# Changing a nanobody against a LysR-family regulator

The target is a LysR-family transcriptional regulator from Gammaproteobacteria.

Target sequence, possibly a single domain: MDKLQDMRMFVAIVDNLSLVGAANQLGLSAATVTTRLKAIEQRYGVKLLQRTTRHISLTDSGAEYYRQCQQILEQVAELENVLTHQSDDVRGTIKISAPKDVAKQILLPLLSEFCTLYPNVTPQLNFHDHLFNVTERVWI

Starting nanobody, numbered sequentially rather than by an antibody scheme: QVQLQESGGGLVQAGGSLRLSCAASGSIISILDMGWYRQAPGKQREFVAISSRKNNIYAGSVKGRFTISRDNAKNTVYLQMNSLEPEDTAVYYCNVGTSQGSYWGQGTQVTVSA

This is the structural model for those sequences.
């Protein structure tokens, strides 16, 4: 499963306050969005959302995942934008913080290409094992 | 480096209202979200609200009573707290998320007396 697509889907759920709204935005069925959300929660052993019959709110783990997703998605967009525009004046330190599996699959290939094109950039990398605390167990 | 300045905490009677403010300053490149967390004595810090670029999201315990808003021109987030209860007593922390990291304020005390 594409972890970047999972992150985009979760951000869409939160930004729309609706699984159906996220499904419409992404061109997916509501059943697909529901199934993928459950898979994310099972993978990490956490509950990301609290739902009553008509309301969505975030758990503490959900708020942390949302923040991490937005940061990672923005880092990817920034790297891709520079690569697409091939700017001549990219210099300095670029700071990347991500879970190790996201970094390995997504960020390192982009950073490798980026650092080859822009040798005056110094990457500062913090790759960690902890996406978030496992305090919100999935309740089935 | 982003710096956060919180204000608006204080003492209020149950049923009352307070408005918290948090202004972000410094080397601000792109703010993705701004939010509020709180920590009561002897408890872990808990999520209260986030204002993203598209929507406002709340913890279940404060939905309907608290309203988050932000002024993007001033890089400032607000928390309007209505119908306050003694259980809302905590230090309230501002959080700002950027592509380069997450930043926290030093906190502002809110005390709700019975």
């Amino acid at each position: 499963m594409d972890k970047l697509q999972d992150m985009r889907m979760f951000v869409a759920i939160v930004d729309n306050l609706s699984l159906v709204g996220a499904a419409n935005q992404l061109g997916l069925s509501a059943a697909t969005v529901t199934t993928r959300l459950k898979a994310i929660e099972q993978r990490y052993g956490v509950k990301l959302l609290q739902r009553t019959t008509r309301h969505i709110s975030l758990t503490d783990s959900g708020a942390e995942y949302y923040r991490q997703c937005q940061q990672i998605l923005e880092q990817v967009a920034e790297l891709e934008n520079v690569l697409t525009h091939q700017s001549d004046d990219v210099r300095g330190t670029i700071k990347i913080s991500a879970p190790k599996d996201v970094a390995k699959q997504i960020l390192l290939p982009l950073l490798s290409e980026f650092c080859t094109l822009y040798p005056n950039v110094t990457p500062q990398l913090n790759f960690h094992d902890h996406l978030f605390n496992v305090t919100e167990r999935v309740w089935i | 480096q982003v710096q956060l300045q919180e204000s608006g905490g204080g003492l209020v009677q149950a049923g009352g209202s307070l408005r918290l403010s948090c202004a972000a300053s410094g080397s601000i490149i792109s703010i993705l979200d701004m939010g509020w967390y709180r920590q009561a004595p002897g408890k872990q810090r808990e999520f209260v609200a986030i204002s993203s670029r598209k929507n406002n999201i709340y913890a279940g315990s404060v939905k309907g009573r608290f309203t988050i808003s932000r002024d993007n021109a001033k890089n400032t987030v607000y928390l309007q707290m209505n119908s306050l209860e003694p259980e809302d007593t905590a230090v309230y922390y501002c959080n700002v998320g950027t592509s380069q990291g997450s930043y926290w304020g030093q906190g502002t005390q809110v005390t709700v007396s019975a």

The structures and binding outcomes that follow are all predictions, with no measured affinities behind them.

1. Q: What does L32K do in the binder's CDR1 loop? A: It is predicted to impair binding severely, so the starting design remains the running best. Leu32 rests against Gln70 and Glu74 on a target helix, whereas the lysine mutant cannot be placed reliably. Lysine might seem a natural partner for glutamate, but a nearby opposite charge does not guarantee a useful salt bridge.

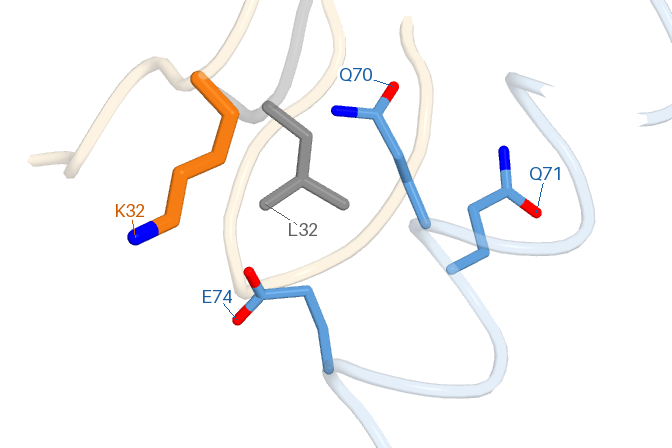
L32K with the old side chain in gray, the new one in orange, and target Gln70, Gln71 and Glu74 in blue. Dashes in these pictures mark polar contacts in a single prediction; the text follows the consensus of the predictions, so the two can differ.

2. Q: How do S52T, I57V, Q100K and S102G fare together? A: Predicted binding is about the same, and the changes are not kept. In CDR2, Thr52 still touches target Tyr66 but hydrogen-bonds to target Asp15 instead, while the shorter Val57 loses target Val14. In CDR3, Lys100 stays peripheral and Gly102 gives up a hydrogen bond to target Arg67. Binder Asp33 also loses its bond to target Gln70. Gains and losses may cancel.

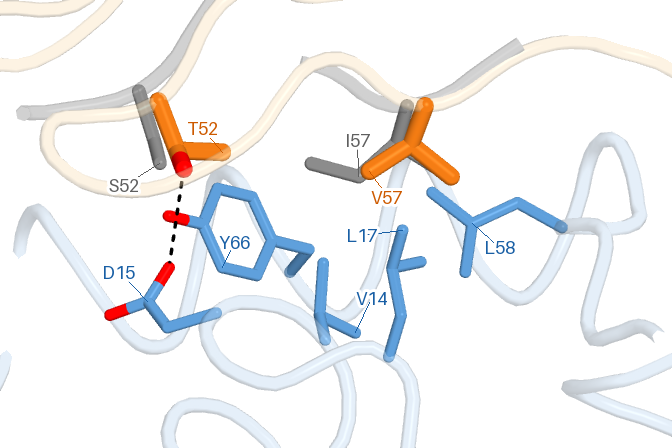
I57V and S52T beside target Val14, Asp15, Leu17, Leu58 and Tyr66.

3. Q: And S52T alone? A: This mutant is a poorer predicted binder. Ser52 both lies against target Tyr66 and hydrogen-bonds to it. Threonine keeps only the packing, this time with no bond to target Asp15, so the uncompensated loss may explain the drop.

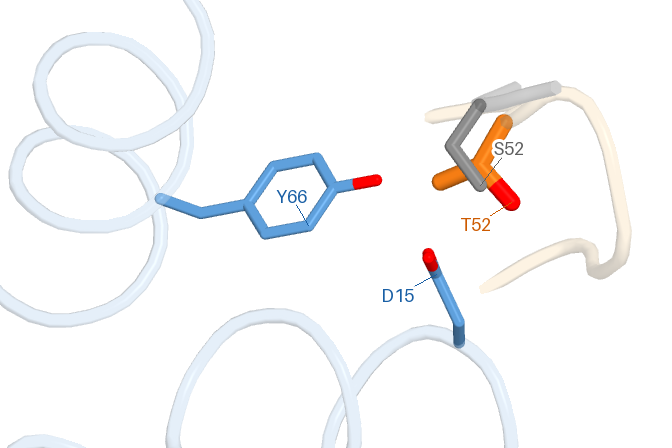
S52T with target Asp15 and Tyr66.

4. Q: What comes of L32S, I57F, Y58H and Q100H? A: The set is expected to hurt greatly. Binder Ile57 sits on a hydrophobic patch of target Val14, Leu17 and Leu58, while binder Tyr58 and Gln100 only graze the target. A phenyl ring could crowd that patch, but with four changes and no dependable bound model, the cause stays open.

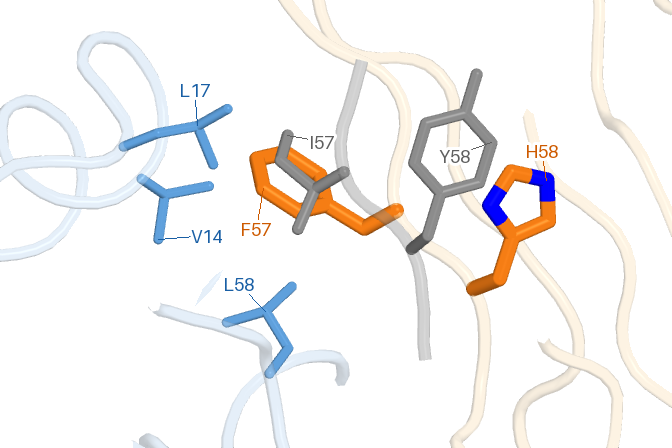
I57F and Y58H near target Val14, Leu17 and Leu58.

5. Q: Does A59S, in CDR2, make a difference? A: Yes, it is predicted to impair binding. Ala59 merely brushes target Ser57 and Leu58, and the mutant's placement is uncertain. These contacts do not explain the cost of an added hydroxyl.

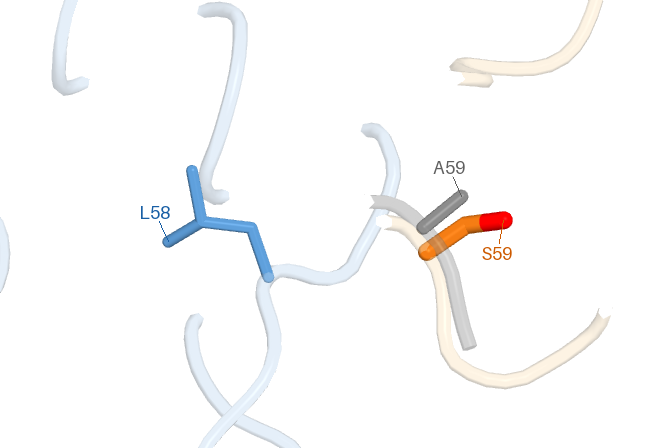
A59S next to target Leu58.

6. Q: What about S52V, Y58F, S99D and G101A? A: They give a far poorer predicted binder, with no trustworthy pose. Val52 lacks the hydroxyl that bonded to target Tyr66. Asp99 puts a negative charge where serine lay against target Glu74 and bonded to target Glu78. Either could contribute, though neither is tested alone.

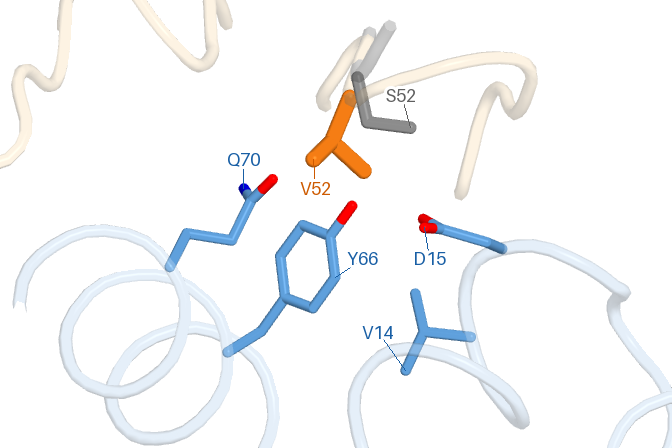
S52V overlaid on the earlier pose, with target Val14, Asp15, Tyr66 and Gln70.

7. Q: How does the binder respond to L32T, I50P, S99I and G101N? A: Predicted binding is heavily impaired, and no clear complex emerges. Binder Ile50 had leaned on target Tyr66, and proline there may distort the backbone. Ile99 also cannot reproduce serine's side-chain bond to target Glu78, but the effects cannot be separated.

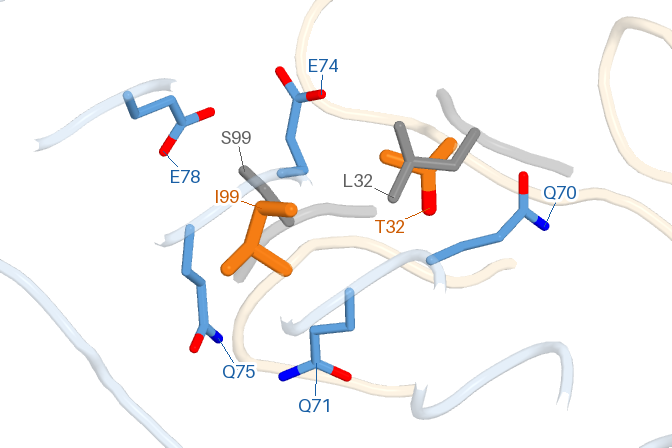
S99I and L32T overlaid on the earlier pose, with target Gln70, Glu74, Gln75 and Glu78.

8. Q: What happens with K54Y in CDR2? A: This change is expected to hurt badly. Lys54 lies against target Asp15, and the tyrosine mutant finds no convincing position. A flexible, positive side chain probably suits that acidic spot better than a neutral ring.

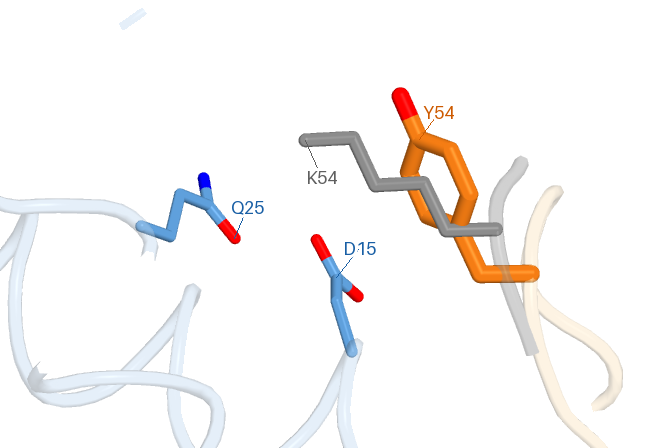
K54Y with target Asp15 and Gln25.

9. Q: Where do S52Y, T98Q, S99Y and G101N lead? A: To a much poorer predicted binder whose docking is unresolved. Binder Thr98 and Gly101 hardly reached target Gln71, but the two serines made hydrogen bonds to target Tyr66 and Glu78. Tyrosines may be too bulky for those places.

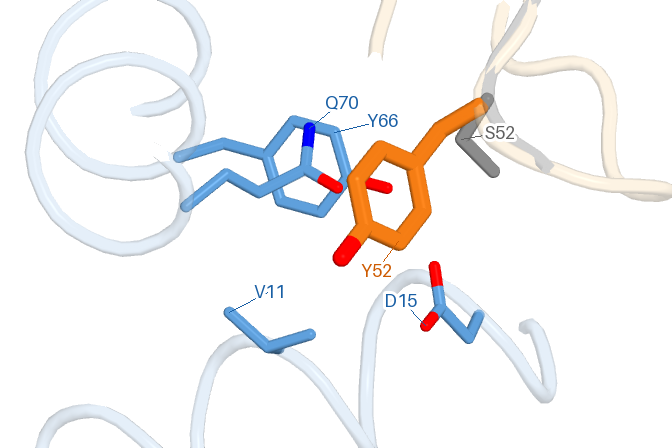
S52Y overlaid on the earlier pose, with target Val11, Asp15, Tyr66 and Gln70.

10. Q: What does S99Y do by itself? A: It is predicted to impair binding, though less than the previous set. Ser99 touches target Glu74 and hydrogen-bonds to target Glu78 and, through its backbone, target Gln75. The mutant has no reliable pose, which suggests that a large ring fits poorly so close to the helix.

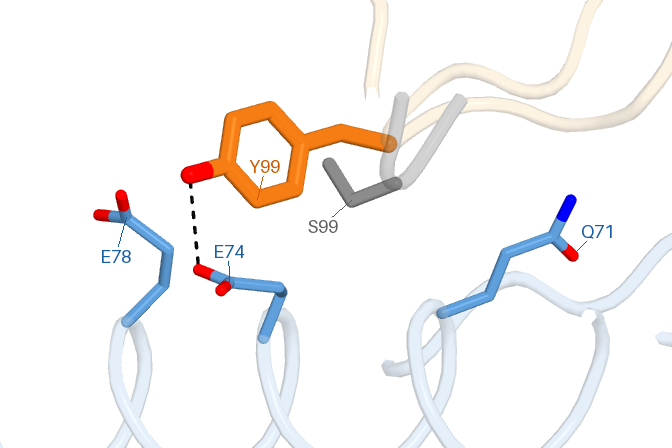
S99Y beside target Gln71, Glu74 and Glu78.

11. Q: Do L32M, K54R, I57Y and N95Y help or hurt? A: They are expected to hurt a great deal, and the bound arrangement is uncertain. Met32 and Arg54 roughly preserve the old chemistry. Tyr57, however, brings a polar-tipped ring to the target's hydrophobic patch, and Tyr95 adds bulk where asparagine skimmed target Arg67. Crowding is plausible but unproven.

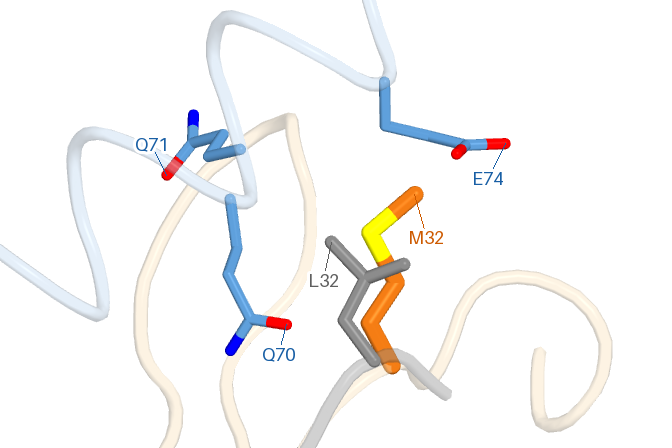
L32M overlaid on the earlier pose, with target Gln70, Gln71 and Glu74.

12. Q: What follows from L32F, N55S, N95S and S102E? A: The mutant is a far poorer predicted binder. Binder Asn55 had bonded to the backbone of target Asp15 and touched target Leu17, which a shorter serine might not reach. Glu102 could in principle pair with target Arg67, but there is no credible model to show it.

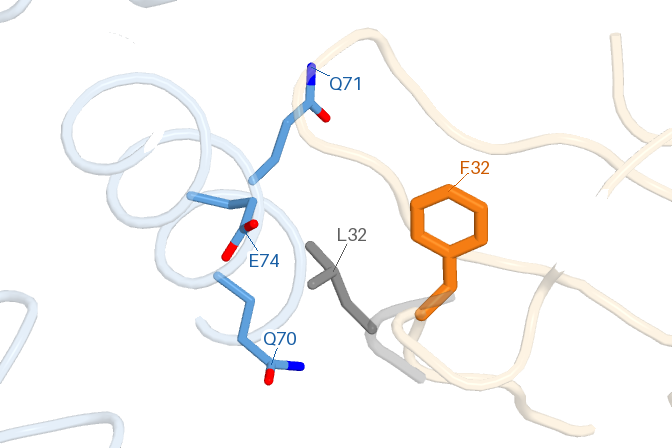
L32F overlaid on the earlier pose, with target Gln70, Gln71 and Glu74.

13. Q: How about L32V, D33E, R53W and G101L? A: Together they are predicted to impair binding sharply, leaving no well-defined complex. The first two alter the binder's contacts with target Gln70. The others put large hydrophobic groups at the polar rim, near target Glu74 and Gln71. No one change can be blamed.

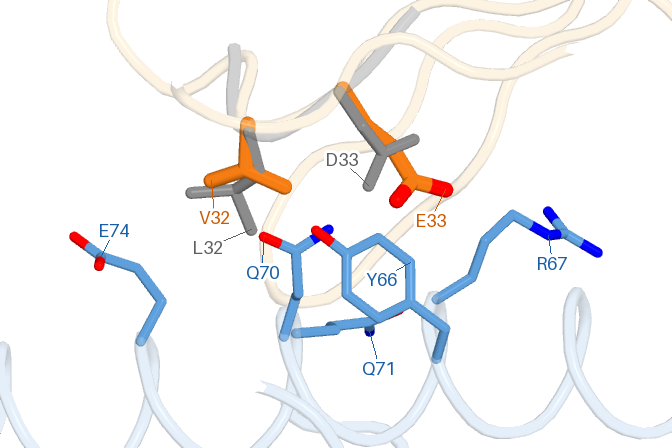
D33E and L32V overlaid on the earlier pose, with target Tyr66, Arg67, Gln70, Gln71 and Glu74.

14. Q: What do D33Y, S52T, Q100P and S102D do? A: They are predicted to improve binding greatly, and this mutant becomes the running best. Asp33 offered just a hydrogen bond to target Gln70, whereas Tyr33 spreads across target Tyr66, Arg67 and Gln70 and bonds to target Gln71. Asp102 turns serine's hydrogen bond with target Arg67 into a salt bridge. Thr52 keeps its packing on target Tyr66 but not the bond. Pro100 makes little contact, though it may stiffen CDR3: the backbones of binder Thr98 and Gly101 now bond to target Gln71, while that of Ser99 releases target Gln75. Binder Trp104 also settles against target Arg67. The gain belongs to the four changes as a set.

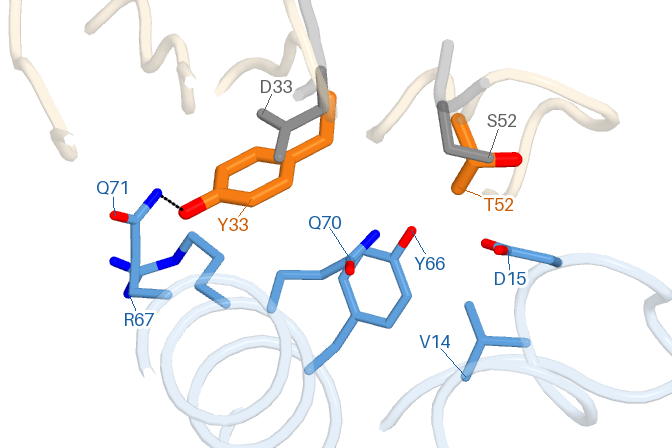
D33Y and S52T among target Val14, Asp15, Tyr66, Arg67, Gln70 and Gln71.

15. Q: With those four carried forward, what does I57A do? A: It is expected to help, and it joins the running best. Alanine keeps contact with target Leu58 but gives up target Val14, Leu17 and Ser57. Meanwhile binder Tyr58 gains a backbone-to-backbone hydrogen bond with target Leu58, and binder Thr52 bonds to target Asp15. The smaller side chain may let CDR2 sit closer, trading hydrophobic contact for hydrogen bonds.

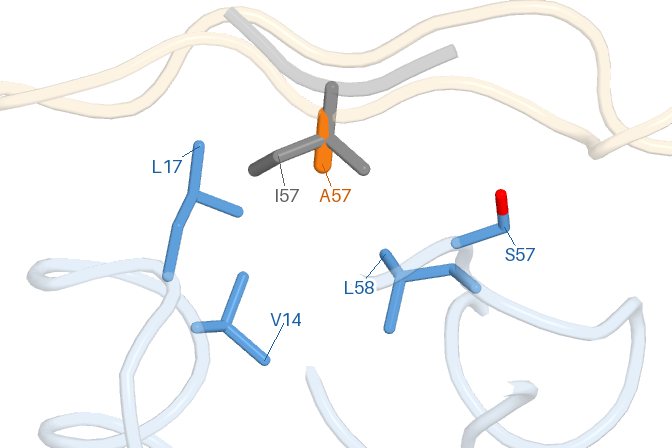
I57A with target Val14, Leu17, Ser57 and Leu58.

16. Q: What if Y33D restores the original aspartate? A: The result is a far poorer predicted binder, so Tyr33 stays. Without the ring lying across target Tyr66, Arg67 and Gln70, the nanobody can no longer be positioned with confidence. This single change shows that the running best depends on Tyr33, though not that tyrosine alone would have produced the earlier gain.

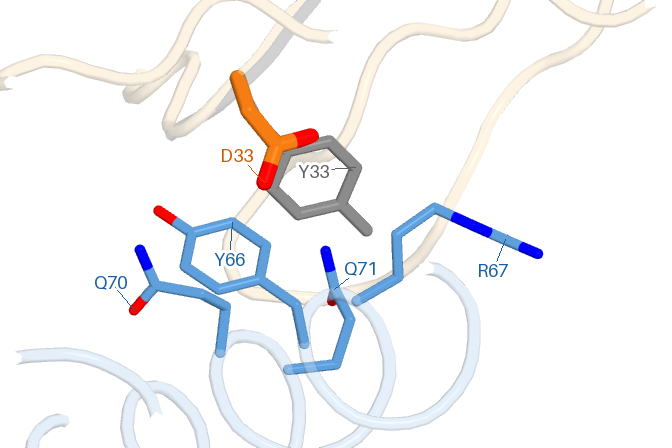
Y33D overlaid on the earlier pose, with target Tyr66, Arg67, Gln70 and Gln71.

17. Q: How does L32S fare on its own? A: Predicted binding is essentially unchanged, and Leu32 is retained. Serine replaces leucine's packing against target Gln70 and Glu74 with a hydrogen bond to that glutamate, while binder Ser99 loses its own hold on it. The exchange appears even, so leucine seems dispensable in this background.

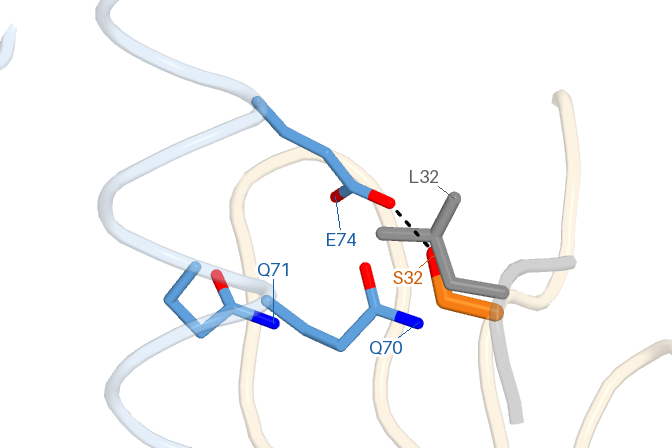
L32S beside target Gln70, Gln71 and Glu74.

The overall best is mutant 15, which carries D33Y, S52T, I57A, Q100P and S102D. It is a far better predicted binder than the start, with a confidently modelled interface.

Final sequence: QVQLQESGGGLVQAGGSLRLSCAASGSIISILYMGWYRQAPGKQREFVAISTRKNNAYAGSVKGRFTISRDNAKNTVYLQMNSLEPEDTAVYYCNVGTSPGDYWGQGTQVTVSA

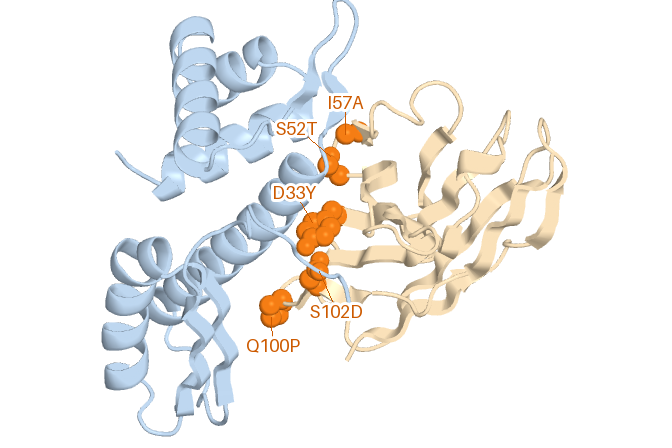
The whole final complex, with the target in pale blue, the binder in pale orange and side chains that differ from the start as orange spheres.

So what does this target want from a binder? Along the target helix bearing Tyr66, Arg67, Gln70 and Gln71, the predictions most clearly favor tyrosine at binder position 33. They also favor, as part of a set, Asp102 opposite target Arg67 and a CDR3 backbone that bonds to target Gln71. Framework Tyr37 and Trp104 on the binder close in on the same arginine.

In CDR2, they favor a small alanine at position 57 beside the target strand, and lysine over tyrosine at position 54 near target Asp15. Binder Thr52 and Asn55 supply hydrogen bonds to that aspartate, while the hydrophobic Ile50 and Phe47 cover target Tyr66 and Leu58, respectively.

The changes to avoid, each predicted to hurt on its own, are a return to aspartate at binder position 33 and, in the starting background, lysine at 32, tyrosine at 54 or 99, serine at 59, and an unaccompanied threonine at 52.